Biochemist: The target is 6-phosphogluconate phosphatase from Gammaproteobacteria, and the binder is a nanobody. Residues are numbered sequentially along each chain.
Target sequence: MVSRSFNNHWDLATVHRGIAILMIVWAVTGNAMNKKITLIIFDCDGVLIDSEILSAQVLIQKLSEIGIVIDTDYVQKHYLGCSFKSVTEKILNAFGLQLSAEFEDEYRVALMAQFNKTLQATLGVKDVLAQLSLPFCLATSSSRARTQQALAITGLSDFFEGTIFTAEEVKNGKPAPDLFLHAAHSMAASPANCLVIEDSLAGVTAAKAAGMQLAHYKGGSHIAESEDMITKAFPDVPVIKSWQDFEFIQPSLFIK
Starting nanobody: QVQLVESGGGSAQPGGSLRLSCAVSGSNIRVRYGGWFRQAPGKQRELVARINMESLDTNYADSVKGRFTISRDNGWNTVYLQSNSLKPEDSAVYYCNVWVTNLLSNTLRQYWGQGTQVTVSS

Predicted structure:
């Protein structure tokens, strides 16, 4: 194992700034002697791939064609991090309209066409994945087919072969903990030793319910400057504004 | 170029034993983590055992604890799975999984073996 506790990692909260004082780490983290991380669980959409802005745009357009008018702020507040099944249920509850199987098919076709044209990995993520010193996996609310296609388009497939876990594999998707618990179990990791990287309220809620450590990724193109519901609900969760920030926040997870 | 060669699969009687081996080769590499997964027909691939090649820390699926032992050679190039007290439920294709650092580029990648069949008679 190349990653190991470094002075209990108290002094690594801001290593490049020369802060190695355990008392500062105690005051900042609130749980200063953090448990050792042995597995990283990545959300896919909005974290690995910059897909959420594209998904929102396509959904908004397809819904307008059937008389439902919503904007990107609405999508971010209500649908971010949710499976399509969950979104369908929310639309039925909010607007009284049951989306058809034909709508879903048309949405998927339009979304994949858009992904082929413009989808990219989030800036810097490939370098992060290549330089981590411990195992990692992917846990997503998206279908396996969509996820595999998106990883192929963005050049991330080789990082996650055999270690993709989807909401289709569990009874309850995010914000329930089932998906993250399933990923941890499948990778033989204790929940307390897992770090989940998420960009959505549903995902952060799910990881907390699973008893896992968290980082809130805010580097995706879909992140508006509007009120940050995650910071409001979970003020102690560390924020990653860019993938370069992750190495500074968690240097012990990287090959030296 | 990293290559994995799996061996030691085959047929066994209930209560028997098999030893699976995964030999890892390549230039300028360091195997960091080794592991074995398995997949039975109609089921999802599941972890059987994992080992940190440096610390020798291990993890096992509940279904194999006490019966299976994962280990490595002194050179950190071969991962073994000693599979004792075999049951028909252990029948599956077993896949070696390794996490390997390229020492020149300082990058970590995972690799999978082609799979080796283990069949336990009922």
Every structure and every binding outcome we discuss is computed; none has been measured. The first design makes two changes, R32Q in CDR1 and S55D in CDR2. How does it fare?

Structural biologist: It underperforms the starting design in silico, so the start remains the working design. Neither R32 nor S55 has a steady contact with the target there, and the new side chains can't be placed reliably. The contacts therefore don't explain the result, and the two changes can't be separated.

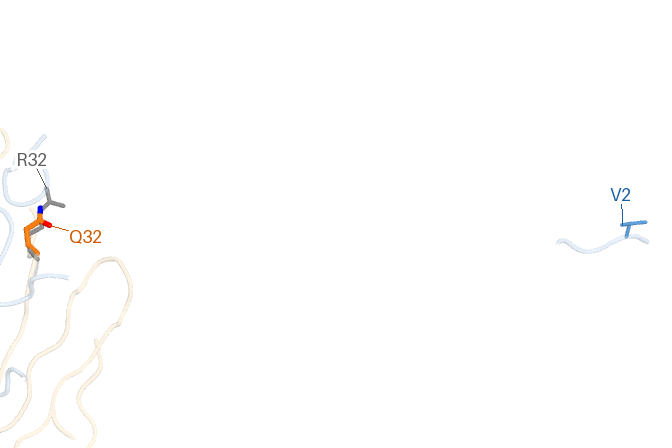
Close-up of R32Q near target residue V2, with the old side chain in gray, the new one in orange and the target in blue. Dashes in these pictures mark polar contacts in a single prediction; the text follows the consensus of the predictions, so the two can differ.

Biochemist: Next, S55G in CDR2 together with N106Q in CDR3. What does the model say?

Structural biologist: The pair is predicted to impair binding, and the working design stands. S55 again touches nothing steadily. N106 rests against the target's I255, and glutamine, a longer side chain with the same amide group, has no dependable placement. Its extra length may fit poorly, but S55G could also contribute.

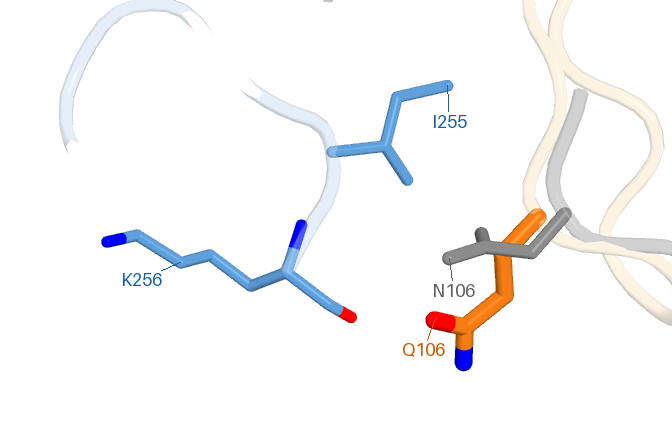
Close-up of N106Q with target residues I255 and K256.

Biochemist: T107V is a single change in CDR3 that swaps a hydroxyl for a methyl at nearly constant size. Is it tolerated?

Structural biologist: No, it is predicted to be damaging, and it isn't carried forward. T107 sits against A130 of the target. Valine is about as large, so the lost polarity may matter, although the uncertain pose of the variant shows no specific contact to blame.

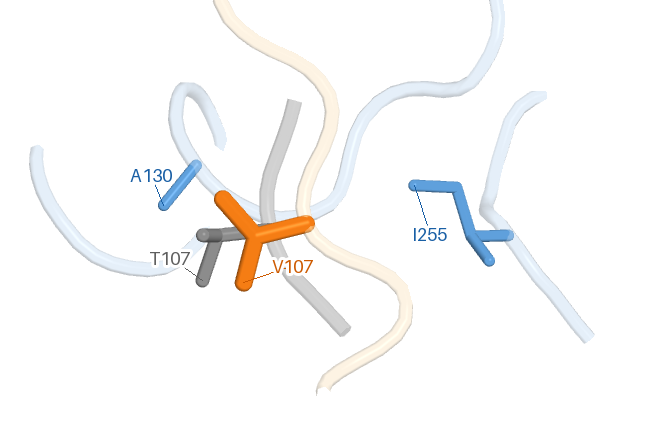
Close-up of T107V with target residues A130 and I255.

Biochemist: R109F, also in CDR3, trades a positive charge for an aromatic ring. What happens?

Structural biologist: This design underperforms in silico, and the working design is kept. R109 lies along the target's F159, where a second aromatic ring might look attractive. The model finds no trustworthy position for it, though. Losing the charge is one possible reason, since F159 has acidic D158 as its neighbour in the chain.

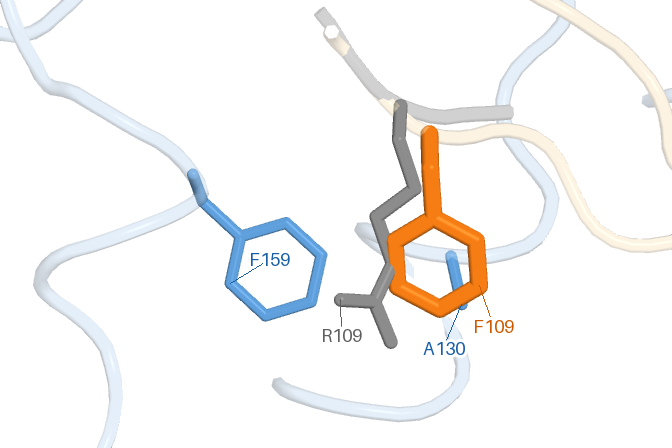
Close-up of R109F with target residues A130 and F159.

Biochemist: Another design combines Y33R in CDR1 with R109G in CDR3. Where does that land?

Structural biologist: It is expected to hurt binding, so nothing is carried forward. In the working design, Y33 covers the target's L134 and P135 while R109 covers F159. The change puts a charge at the first site and removes the side chain at the second. Either could be responsible, and this design can't say which.

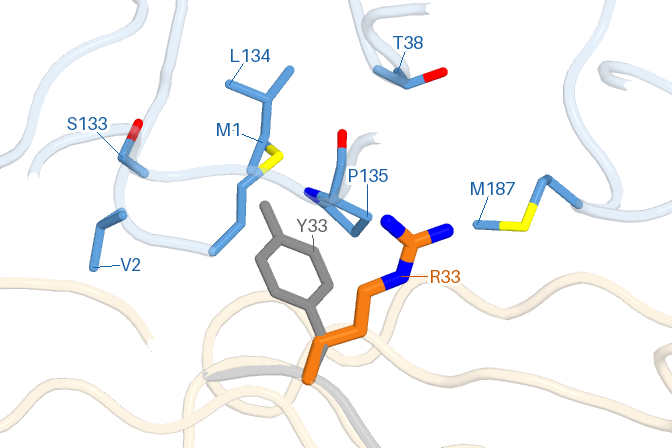
Close-up of Y33R, laid onto the earlier design's pose, with target residues including S133, L134, P135 and M187.

Biochemist: What if both S55 and N106 become phenylalanine, S55F with N106F?

Structural biologist: That pair is predicted to be damaging, and the working design doesn't change. N106 touches I255, a greasy residue that could in principle welcome an aromatic ring. The model still can't place either phenylalanine with confidence, so the contacts don't tell us why the design falls behind.

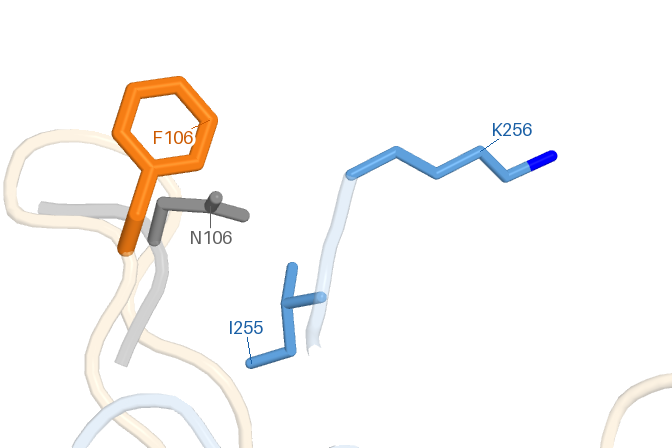
Close-up of N106F with target residues I255 and K256.

Biochemist: V31I adds a single methylene group in CDR1. Does it register?

Structural biologist: It does: V31I is predicted to improve binding, and it becomes part of the working design. The contacts don't explain why. Neither valine nor isoleucine touches the target steadily, and the new model even loses N59's hydrogen bond to the backbone of A188 and L108's contact with L132. An indirect effect on the CDR1 loop is possible but not shown.

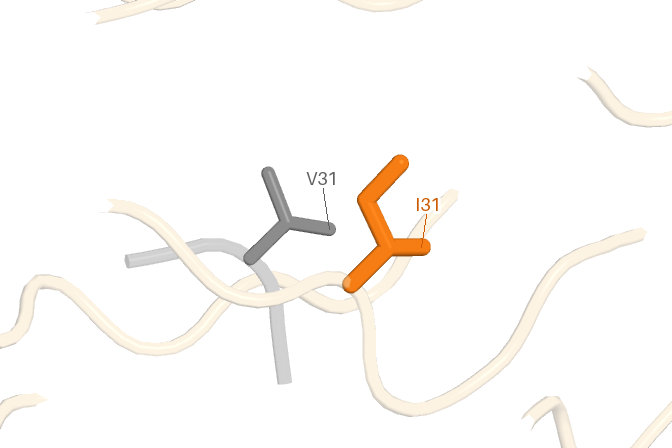
Close-up of V31I, with no target residue near enough to be drawn.

Biochemist: On that V31I background, N106M puts a flexible, hydrophobic side chain in CDR3. What is the verdict?

Structural biologist: N106M underperforms the working design in silico and is dropped. N106 now only grazes the target's Q131, I255 and K256, so there is little contact to lose. Methionine's position is uncertain, and hydrophobicity alone doesn't appear to be enough here.

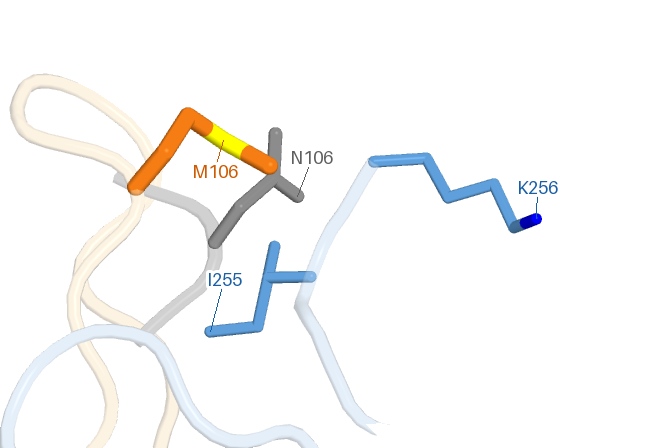
Close-up of N106M with target residues I255 and K256.

Biochemist: L108A cuts a CDR3 side chain down to a methyl group. How does the smaller residue do?

Structural biologist: It outperforms the working design in silico and is carried forward. L108 lay against the target's S133. A108 gives up that contact, while its backbone forms a hydrogen bond with the backbone of A130. A likely reason is size: leucine's bulk gains little against a small polar serine, and alanine may let the two chains sit closer.

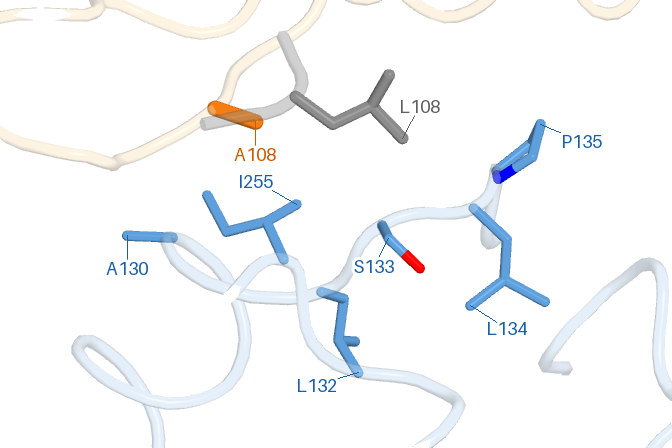
Close-up of L108A with target residues including A130, L132, S133 and L134.

Biochemist: With V31I and L108A in place, N106W brings the largest side chain to position 106. Does it pay off?

Structural biologist: It is predicted to impair binding, and the working design stays as it was. This time the new side chain is placed clearly: W106 lies against both I255 and K256, whereas N106 reached only I255. More contact comes with a worse prediction, so the contacts don't account for the result.

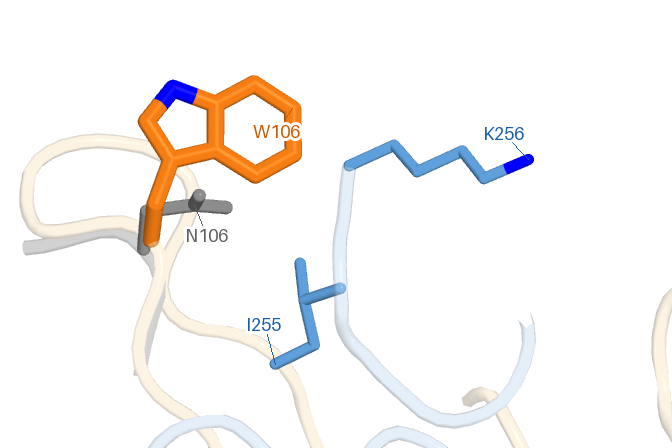
Close-up of N106W with target residues I255 and K256.

Biochemist: Then there is a CDR2 pair, R50I and N59W. What is its effect?

Structural biologist: A large loss is predicted, and the pair is rejected. R50 rests on P135 and its side chain hydrogen-bonds to the backbone of M187; N59 just brushes A188. Isoleucine can't make that hydrogen bond, which may be part of the cost, but N59W arrives at the same time and can't be ruled out.

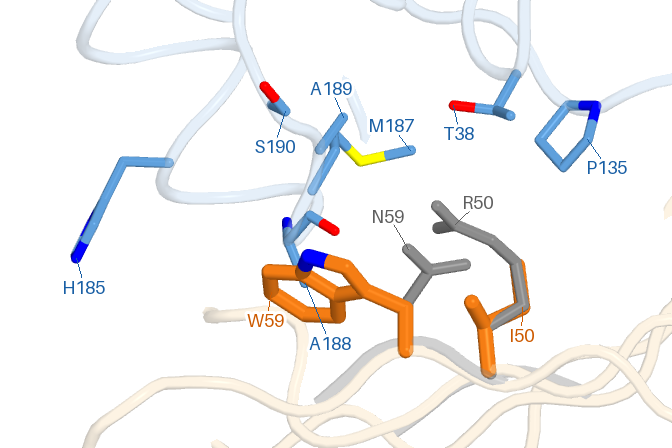
Close-up of R50I and N59W, laid onto the earlier design's pose, with target residues including P135, M187 and A188.

Biochemist: Y33R now comes alone. What does it do by itself?

Structural biologist: By itself it is predicted to be severely damaging, so Y33 stays. The tyrosine lies on L134 and P135 of the target. Arginine swaps an aromatic ring for a charged chain, which probably suits that nonpolar surface badly.

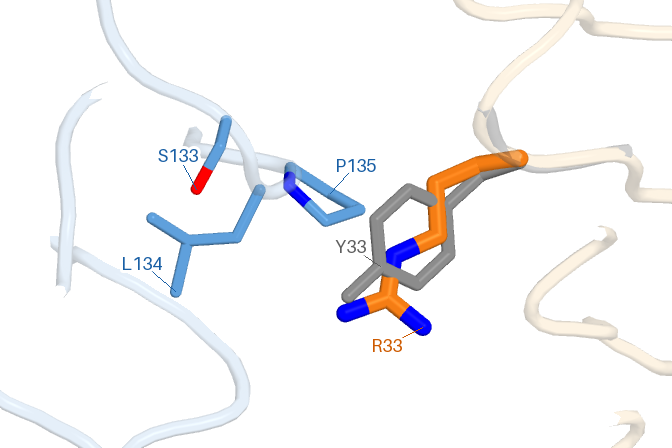
Close-up of Y33R, laid onto the earlier design's pose, with target residues S133, L134 and P135.

Biochemist: And W99T, which replaces the CDR3 tryptophan with a small polar residue?

Structural biologist: It falls far behind the working design in silico, and W99 is retained. The tryptophan covers the target's P135 and F136. Threonine is much smaller and has no ring, so it probably can't cover the same nonpolar surface.

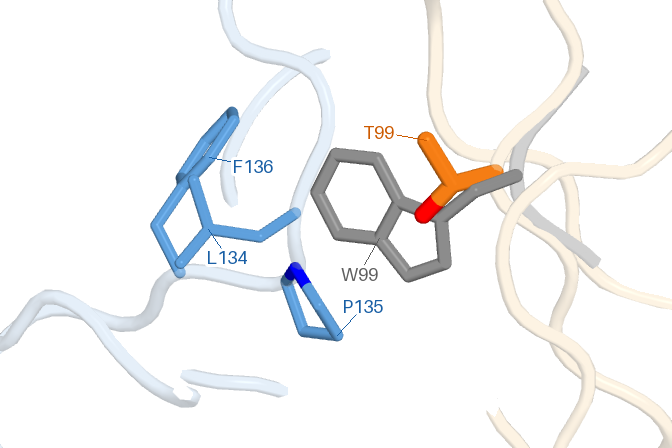
Close-up of W99T with target residues L134, P135 and F136.

Biochemist: N106G removes the side chain at 106 altogether. Is that acceptable?

Structural biologist: It is expected to hurt, and it isn't kept. The whole binder shifts in the model. R50 gains M187 and T107 gains Q131, but Y33 loses L134, F37 loses M187 and L47 loses a backbone hydrogen bond with S186. G106 itself only skims the target, including I255. The flexibility of glycine may contribute.

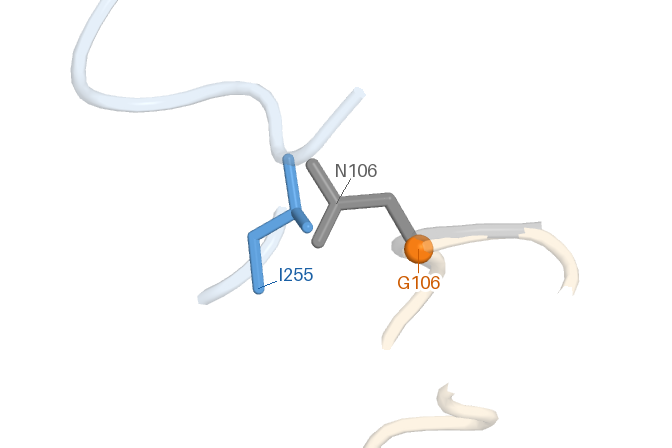
Close-up of N106G, with the old binder laid onto the new pose, and target residue I255.

Biochemist: What about Y33D in CDR1 with A108L, which restores the original leucine in CDR3?

Structural biologist: The combination is predicted to be strongly damaging, and the working design is unchanged. D33 would set a negative charge where Y33 lies on L134 and P135, and L108 would bring back bulk where A108's backbone bonds to A130. Both are plausible problems, and their shares can't be divided.

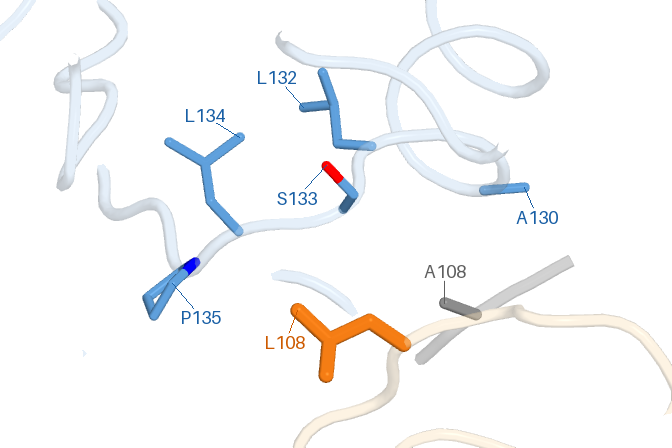
Close-up of A108L with target residues including A130, L132, S133 and L134.

Biochemist: T101P and A108E, both in CDR3, go in together. How do they rank?

Structural biologist: Far below the working design in silico, so neither is adopted. T101 touches I255, and A108 keeps its backbone hydrogen bond with A130. Glutamate is both larger than alanine and charged, and proline stiffens the loop. Either might disturb the fit, and the model doesn't separate them.

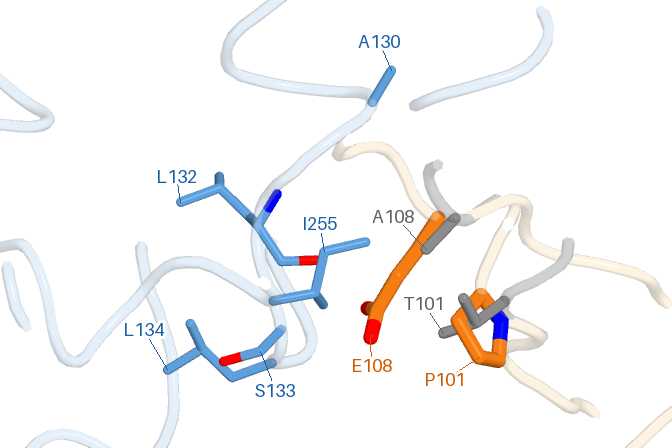
Close-up of A108E and T101P, laid onto the earlier design's pose, with target residues including A130, S133 and I255.

Biochemist: Finally for CDR1 and CDR2, R32L is paired with D57E. What is the outcome?

Structural biologist: It is predicted to be highly advantageous, and both changes are carried forward. L32 touches the same target residues as R32 did, S133 and I255, and E57 keeps D57's salt bridge with K36. Elsewhere, Y33 gains S133, D62 gains a hydrogen bond to H185, and Q110 gains one to the backbone of D158, while F37 and L47 lose some contacts. Leucine may suit I255 better than a charged arginine does, but the pair was never split.

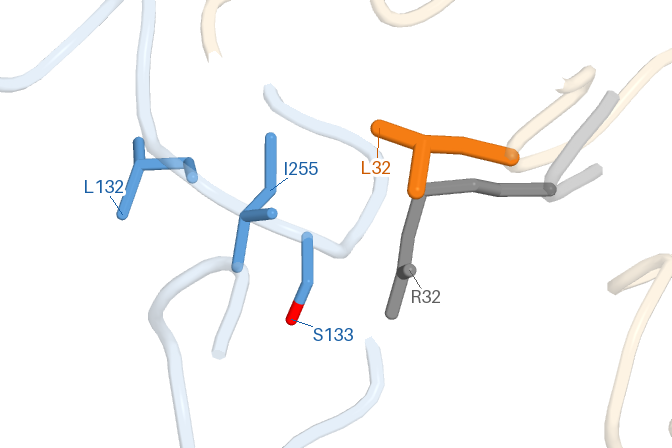
Close-up of R32L with target residues L132, S133 and I255.

Biochemist: So which design finishes as the overall best?

Structural biologist: That last one, carrying V31I, R32L, D57E and L108A. It is predicted to be far better than the start, with a confidently modelled interface.
Final nanobody: QVQLVESGGGSAQPGGSLRLSCAVSGSNIRILYGGWFRQAPGKQRELVARINMESLETNYADSVKGRFTISRDNGWNTVYLQSNSLKPEDSAVYYCNVWVTNLLSNTARQYWGQGTQVTVSS

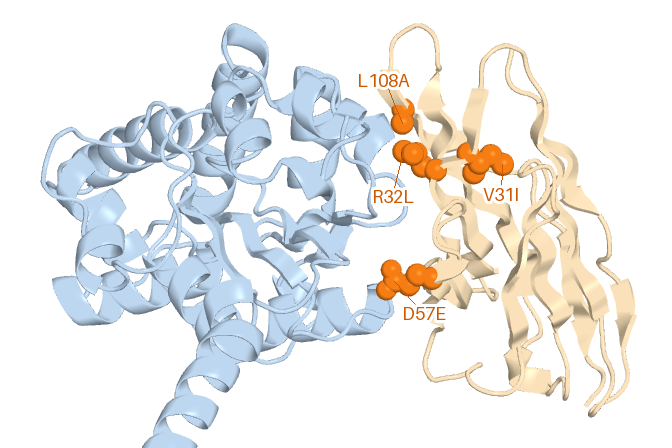
The whole final complex, with the target in pale blue, the binder in pale orange and the side chains that differ from the start as orange spheres.

Biochemist: What, then, does this target want from a binder?

Structural biologist: The predictions favor aromatic side chains over its nonpolar patch: Y33 on L134 and P135, and W99 on F136 and F159. Charge at 33 is to be avoided, as is a small residue at 99. R50, which hydrogen-bonds to the backbone of M187, looks worth keeping, though it was changed only alongside N59.

At 108, small is favored. Alanine beats leucine directly, and the larger replacements fail in company with other changes. An acid at 57 can pair with K36, and a hydrophobic residue at 32 seems to suit I255, but those two gains came together.

Position 106 is best left as asparagine: glutamine, phenylalanine, methionine, tryptophan and glycine all rank lower, two of them with a second change present, and extra contact doesn't rescue tryptophan. T107 and R109 also look better unchanged, for reasons the contacts leave open.